The starting design was a 125-residue nanobody directed against a phage protein.

Target sequence: MHQINMPMPDHYFPDDAKWIQEQLTKLSPSMRQKALVKYSEVYQTEWEREQVPYRKDNKARHEANVRLREFIKRYQRAMQGYTAKPLSI

Starting nanobody: QVQLVESGGGSVQAGGSLRLSCAASGRTFDIDMMAWFRQAPGKERENVAVIFDDDGSTYYAESVKGRFTISRDNAKNTVYLQMNSLKPEDTAVYYCAAFELGDTFLGFFEDDQYWGQGTQVTVSS

The predicted pose of the binder on its target:
């Protein structure tokens, strides 16, 4: 079982702690702070938005984790100089 | 949208110095980091230096540590690359880049990077 060695978001699903920590260590300290704040905001917003009580945690963790994963991907691509993603709709 | 204009490139003898500038204009409030990249003929583009907006921390490629310094003038929305002790292997087109990463948390996955047109740096023996 992994120990949590760094600041975590104010709101997150505890079972995701290891994965979240692994993602956060890939960021500079500056970007890590931004990710912590934004992750918590998405989690709480989506948790409150879901009306079915037993679905709240899964909705919130899904939305927050998807956005953290994409943030990490874009950060890594920026550090490597890859071109922009395809046009969005 | 953000426009980036590089300047300061040119030719110099080995051991010399150059200072590149990158002026950013447009909607710059959401830029999270700015960077210099370079591409030599026949090689892949590589990261040279990065400066992060929030705390001003920096990153340097190992090949330029101690010789190059990235800095920012917030009043002018301008990022600089001071290049000292230049070597022929530093010859390349140098590009300024800016990255908006925060929109990902809003659920938007649009273009998040802006690039200048590049400025040539040539270092002769």
């Amino acid at each position: 079982m992994h120990q949590i060695n760094m600041p975590m978001p104010d709101h997150y699903f505890p079972d995701d702690a290891k994965w979240i920590q692994e993602q956060l260590t890939k960021l500079s300290p500056s970007m890590r702070q931004k990710a912590l704040v934004k992750y918590s905001e998405v989690y709480q917003t989506e948790w409150e938005r879901e009306q079915v009580p037993y679905r709240k945690d899964n909705k919130a963790r899904h939305e927050a984790n998807v956005r953290l994963r994409e943030f990490i991907k874009r950060y890594q691509r920026a550090m490597q100089g890859y071109t922009a993603k395809p046009l969005s709709i | 949208q953000v426009q980036l204009v590089e300047s300061g490139g040119g030719s110099v003898q080995a051991g010399g110095s150059l200072r590149l500038s990158c002026a950013a204009s447009g909607r710059t409030f959401d830029i999270d980091m700015m960077a210099w990249f370079r591409q030599a003929p026949g090689k892949e583009r590589e990261n040279v230096a990065v400066i992060f907006d929030d705390d001003g921390s920096t990153y340097y490629a190992e090949s330029v540590k101690g010789r190059f310094t990235i800095s920012r003038d917030n009043a002018k929305n301008t990022v600089y690359l001071q290049m000292n002790s230049l070597k022929p292997e530093d010859t390349a087109v140098y590009y300024c880049a800016a990255f908006e990463l925060g929109d990902t948390f809003l659920g938007f996955f649009e273009d998040d990077q802006y690039w200048g047109q590049g400025t040539q740096v040539t270092v002769s023996s």

Residues are numbered sequentially along each chain, without an antibody numbering scheme. All structures and binding effects described here were computed, and none was measured.

The nanobody laid CDR3 across the target's helices, with F105 among target A35, K38, Y39, V42, R67, L68 and F71, and L101 against target F71, R74 and Y75. Binder M33, F37, V50 and Y59 surrounded target M79, while binder D32 and D112 formed salt bridges to target K34 and R74, respectively.

## Variant 1: G102S

Binder G102, in CDR3, only grazed target F71. With serine there, the modelled interface improved greatly, and G102S was carried forward. The serine lay only lightly against target K34 and F71, and binder F52 gained contact with target S30. These small changes hardly explain the gain, though serine may have restrained a loop that glycine left flexible.

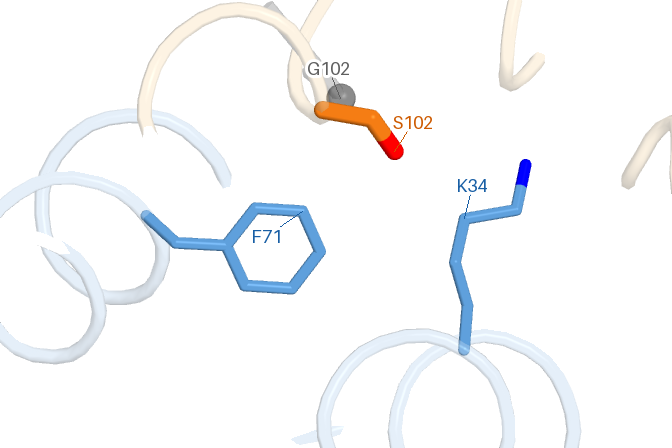
G102S beside target K34 and F71, with the old side chain gray, the new one orange and target residues blue. In every panel, a dashed line is a polar contact in that particular model; some don't hold up in repeat predictions, and the text doesn't count them.

## Variant 2: F52E

In CDR2, F52 rested against target S28, S30 and M31. Replacing it with glutamate was predicted to be neutral and was not kept. E52 still met M31 and hydrogen-bonded to S28, which may have compensated for the lost ring.

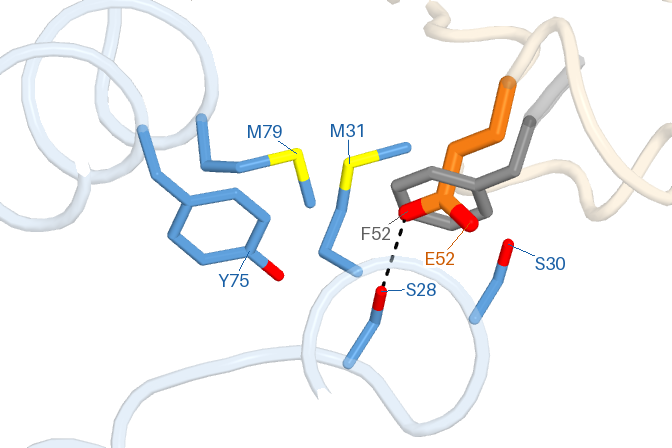
F52E with target S28, S30, M31, Y75 and M79.

## Variant 3: F52I

The same ring, lying against target S28, S30 and M31, was next replaced by isoleucine. This was predicted to destabilize the complex, so F52 stayed. I52 reached only M31. Since phenylalanine and glutamate both engaged S28, reaching that residue may have mattered more than hydrophobicity.

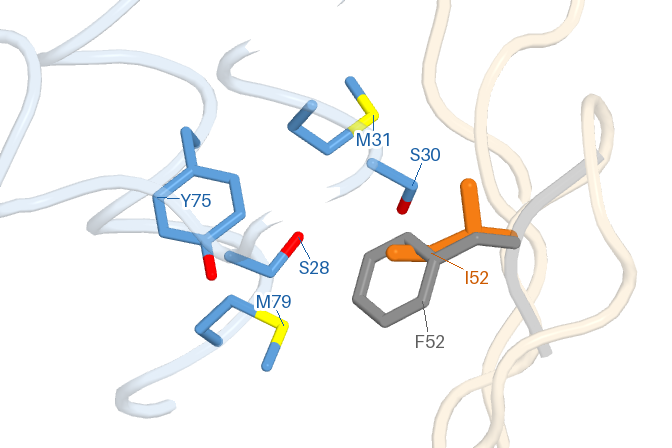
F52I with target S28, S30, M31, Y75 and M79.

## Variant 4: T104A

T104 in CDR3 sat against target E70, F71 and R74. Alanine was predicted to be beneficial, and T104A joined G102S in the best design so far. A104 kept the same neighbors, and binder W115 gained contact with target T83. A methyl group probably fitted this close approach more easily than branched threonine.

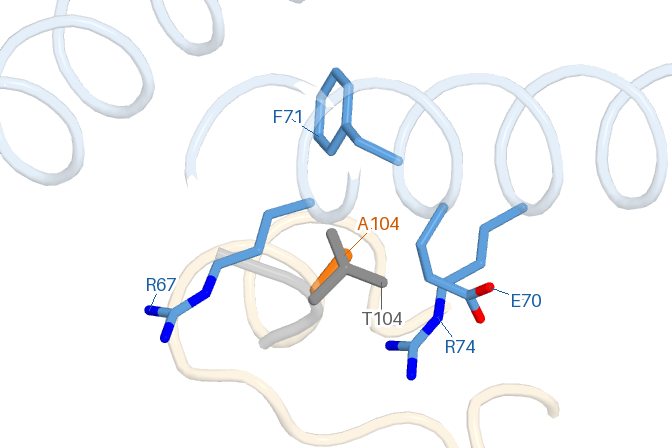
T104A among target R67, E70, F71 and R74.

## Variant 5: D112R

This substitution reversed the charge of CDR3's D112, which formed a salt bridge with target R74. It was predicted to be tolerated, without benefit, and was dropped. R112 found no lasting partner, but binder D103 paired with R74 and binder D111 with target R77. Neighboring acids apparently made up for the loss.

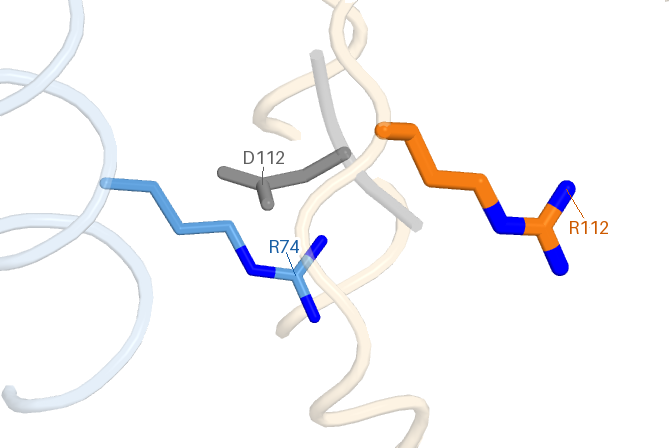
D112R near target R74.

## Variant 6: Y59F

Y59 in CDR2 leaned on target M79. Removing its hydroxyl left the modelled interface essentially unchanged, and tyrosine was retained. F59 met M79 too, suggesting that the ring supplied the useful contact.

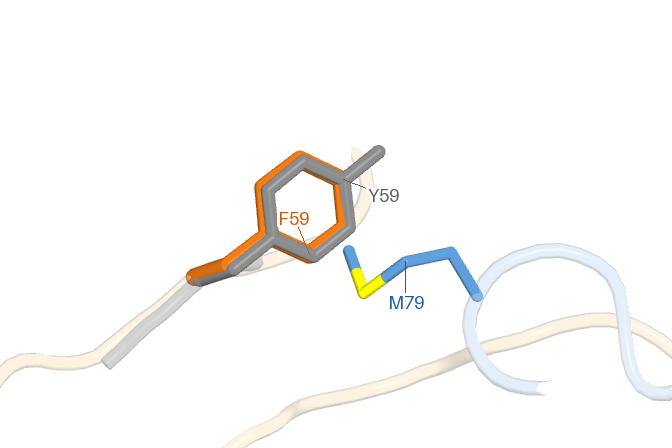
Y59F beside target M79.

## Variant 7: F105P

F105 in CDR3 occupied the pocket formed by target A35, K38, Y39, V42, R67, L68 and F71, and its backbone hydrogen-bonded to R67. Proline was predicted to be severely damaging and was rejected. The nanobody could no longer be placed reliably on the target. Proline probably left the pocket unfilled and may also have distorted the loop.

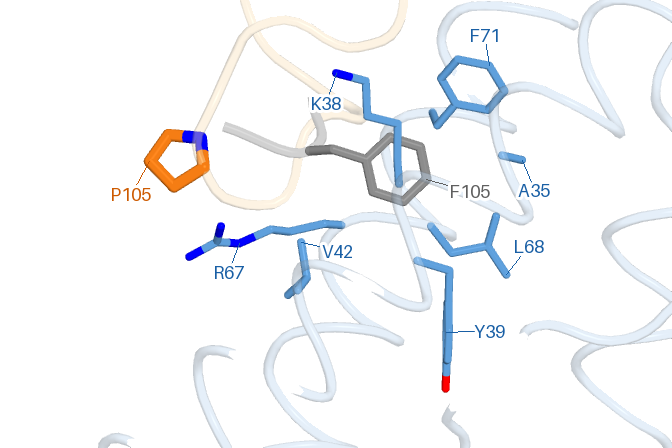
F105P laid onto the earlier design's pose, with target A35, K38, Y39, V42, R67, L68 and F71.

## Variant 8: F109Q

By this stage, F109 in CDR3 only brushed target R74. Glutamine was predicted to be neutral and was not adopted. Its contact with R74 was equally faint, so the ring seemed to contribute little in this design.

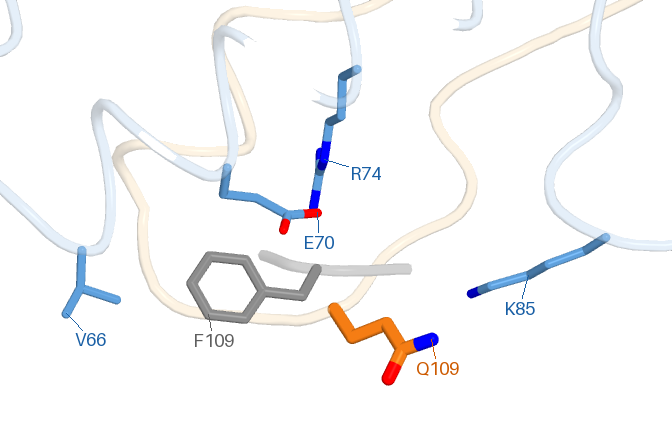
F109Q with target V66, E70, R74 and K85.

## Variant 9: L101E

L101 in CDR3 nestled against target F71, R74 and Y75. Glutamate here was expected to reduce affinity sharply, and leucine stayed. No dependable binding arrangement emerged. Burying a charge against aromatic rings was probably too costly, even with R74 nearby.

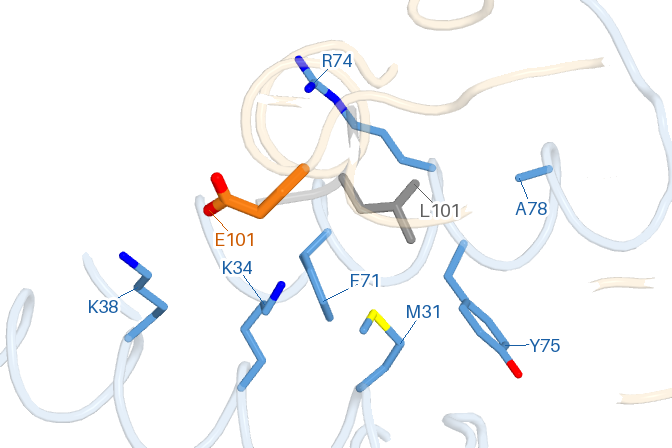
L101E laid onto the earlier design's pose, with target M31, K34, K38, F71, R74, Y75 and A78.

## Variant 10: E110W

E110 in CDR3 had only marginal contact with target R74. With tryptophan, the modelled interface deteriorated badly, and the substitution was discarded. W110 pressed against R74, but the nanobody shifted: binder M33 and N47 lost their contacts with target M79, and binder E100 lost its backbone hydrogen bond to R74. Accommodating the bulky ring appeared to cost more than it gained.

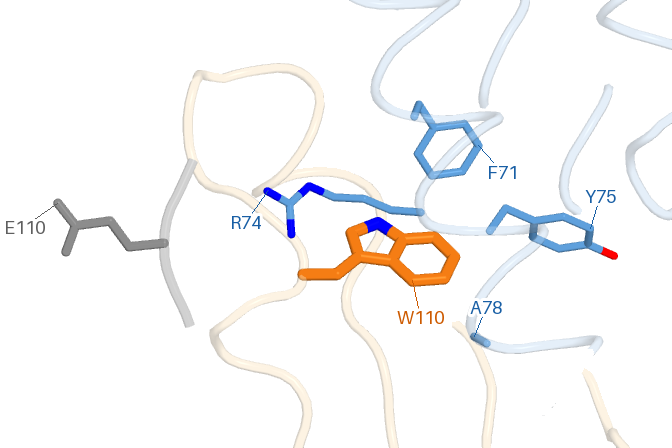
E110W with the old binder laid onto the new pose, showing target F71, R74, Y75 and A78.

## Variant 11: D103S

D103 in CDR3 scarcely reached target R74. Serine was predicted to be advantageous, and D103S was added to the best design so far. S103 hydrogen-bonded to R74, while binder F37 gained contact with target Q80 and binder F109 with target R67. A small hydroxyl may have been better placed here than a carboxylate, despite the arginine's positive charge.

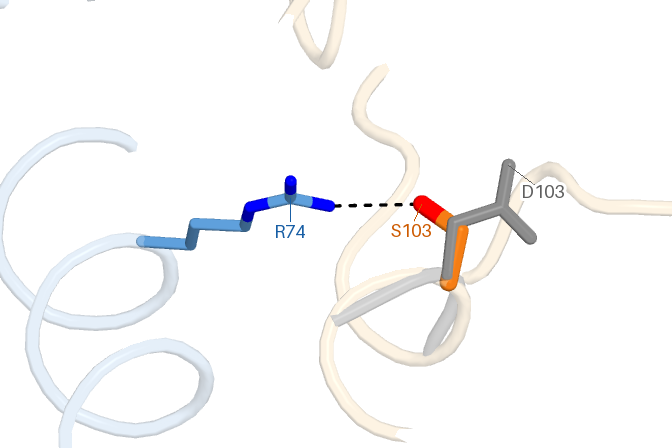
D103S beside target R74.

## Variant 12: F108H

F108 in CDR3 hydrogen-bonded to target R74 through its backbone. Histidine was predicted to be tolerated but offered no advantage, so it was not kept. The bond persisted, consistent with an interaction that did not involve the side chain.

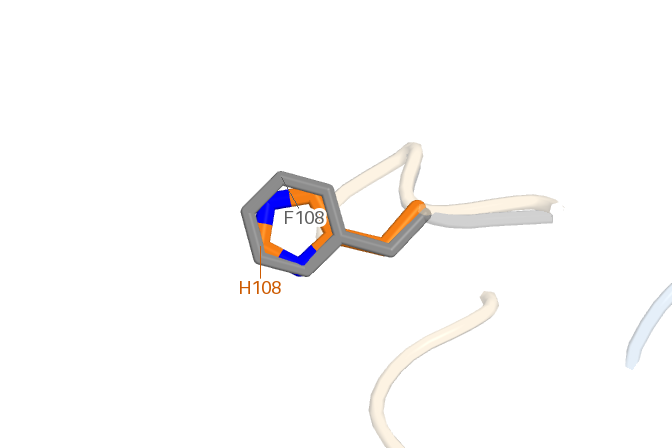
F108H, with no target residue close enough to be drawn.

## Variant 13: A104E

A104 lay against target E70, F71 and R74. Glutamate was predicted to be strongly deleterious, and alanine remained. E104 formed a salt bridge with R74 but lost E70 and F71, and binder S103 and F108 lost their hydrogen bonds to R74. With alanine also preferred to threonine, the site probably had little room, and E70 may have repelled the added charge.

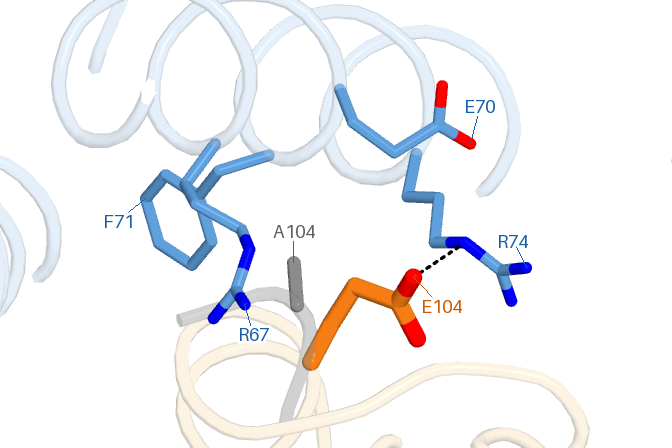
A104E among target R67, E70, F71 and R74.

## Variant 14: Q113Y

Q113 in CDR3 touched target T83 and hydrogen-bonded to the backbone of target Y82. Tyrosine was expected to reduce affinity and was not carried forward. Y113 contacted target T83 and A84, bonding to the backbone of A84 instead. Binder F37, E100 and L101 lost contacts with target Q80, R74 and M31, respectively, suggesting that the larger residue disturbed the fit elsewhere.

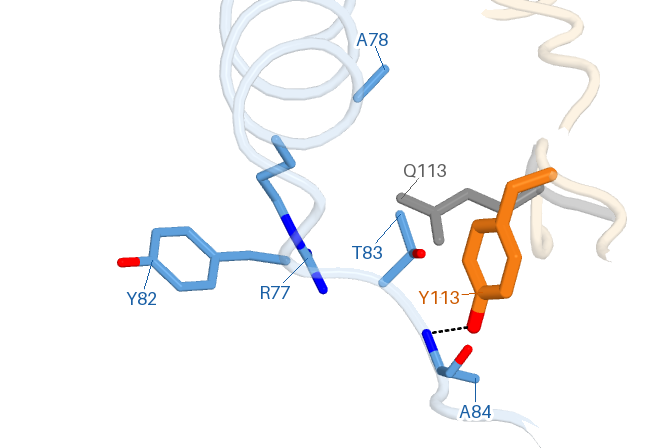
Q113Y with target R77, A78, Y82, T83 and A84.

## Variant 15: F108W

F108, with its backbone bond to target R74, was now enlarged to tryptophan. The change was predicted to be neutral, and phenylalanine stayed. The bond again survived, probably because it did not depend on the ring. New contacts from binder framework residues R45, Y95 and W115 to target L87 brought no evident gain.

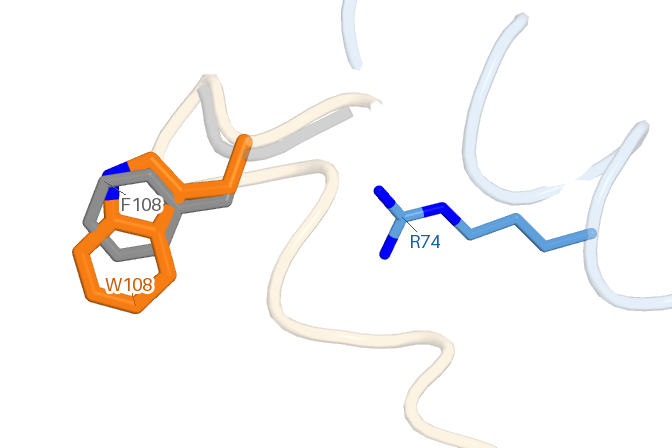
F108W near target R74.

## Variant 16: L106R

L106 in CDR3 skimmed target R67. The modelled interface was about as good with arginine, which was not retained. R106 likewise hardly met R67, and may have stayed too far away for the like charges to matter.

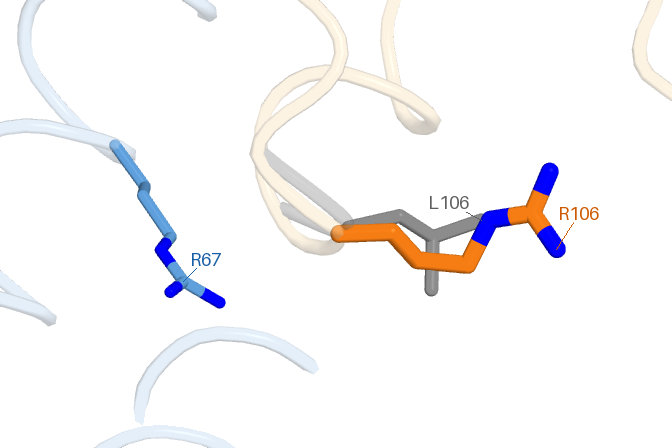
L106R near target R67.

## What the predictions favor

The best design overall carried G102S, D103S and T104A. Together these were predicted to stabilize the complex greatly relative to the start, with a confidently modelled interface.

Final nanobody: QVQLVESGGGSVQAGGSLRLSCAASGRTFDIDMMAWFRQAPGKERENVAVIFDDDGSTYYAESVKGRFTISRDNAKNTVYLQMNSLKPEDTAVYYCAAFELSSAFLGFFEDDQYWGQGTQVTVSS

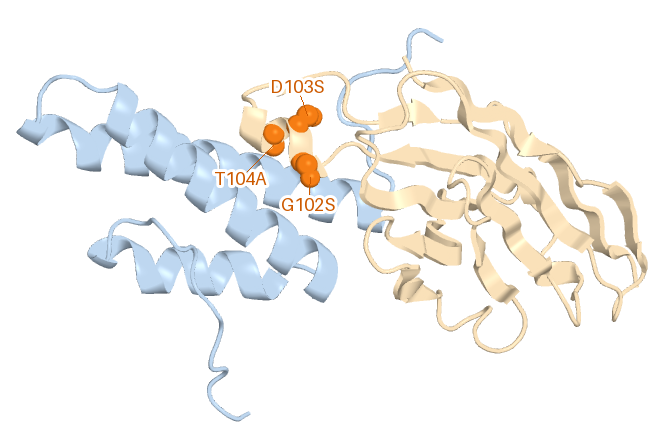
The final complex, with the target pale blue, the binder pale orange and side chains that differ from the start as orange spheres.

Against this target, the predictions favor hydrophobic anchors in CDR3: a large ring at binder position 105 for the pocket between the helices, and leucine at 101 against target F71 and Y75. Between them they favor small residues, with serine at 102, serine at 103 to bond with target R74, and alanine at 104. Binder 52 seems to need a side chain that reaches target S28, either aromatic ring serves at binder 59 against target M79, and glutamine suits binder 113 beside the target's Y82 backbone. Binder positions 106, 108, 109 and 112 accepted the substitutions tried.

The predictions argue against proline at binder 105, glutamate at 101 or 104, isoleucine at 52, and bulky rings at 110 or 113. A new contact with target R74 was not enough when it came at the expense of the surrounding fit.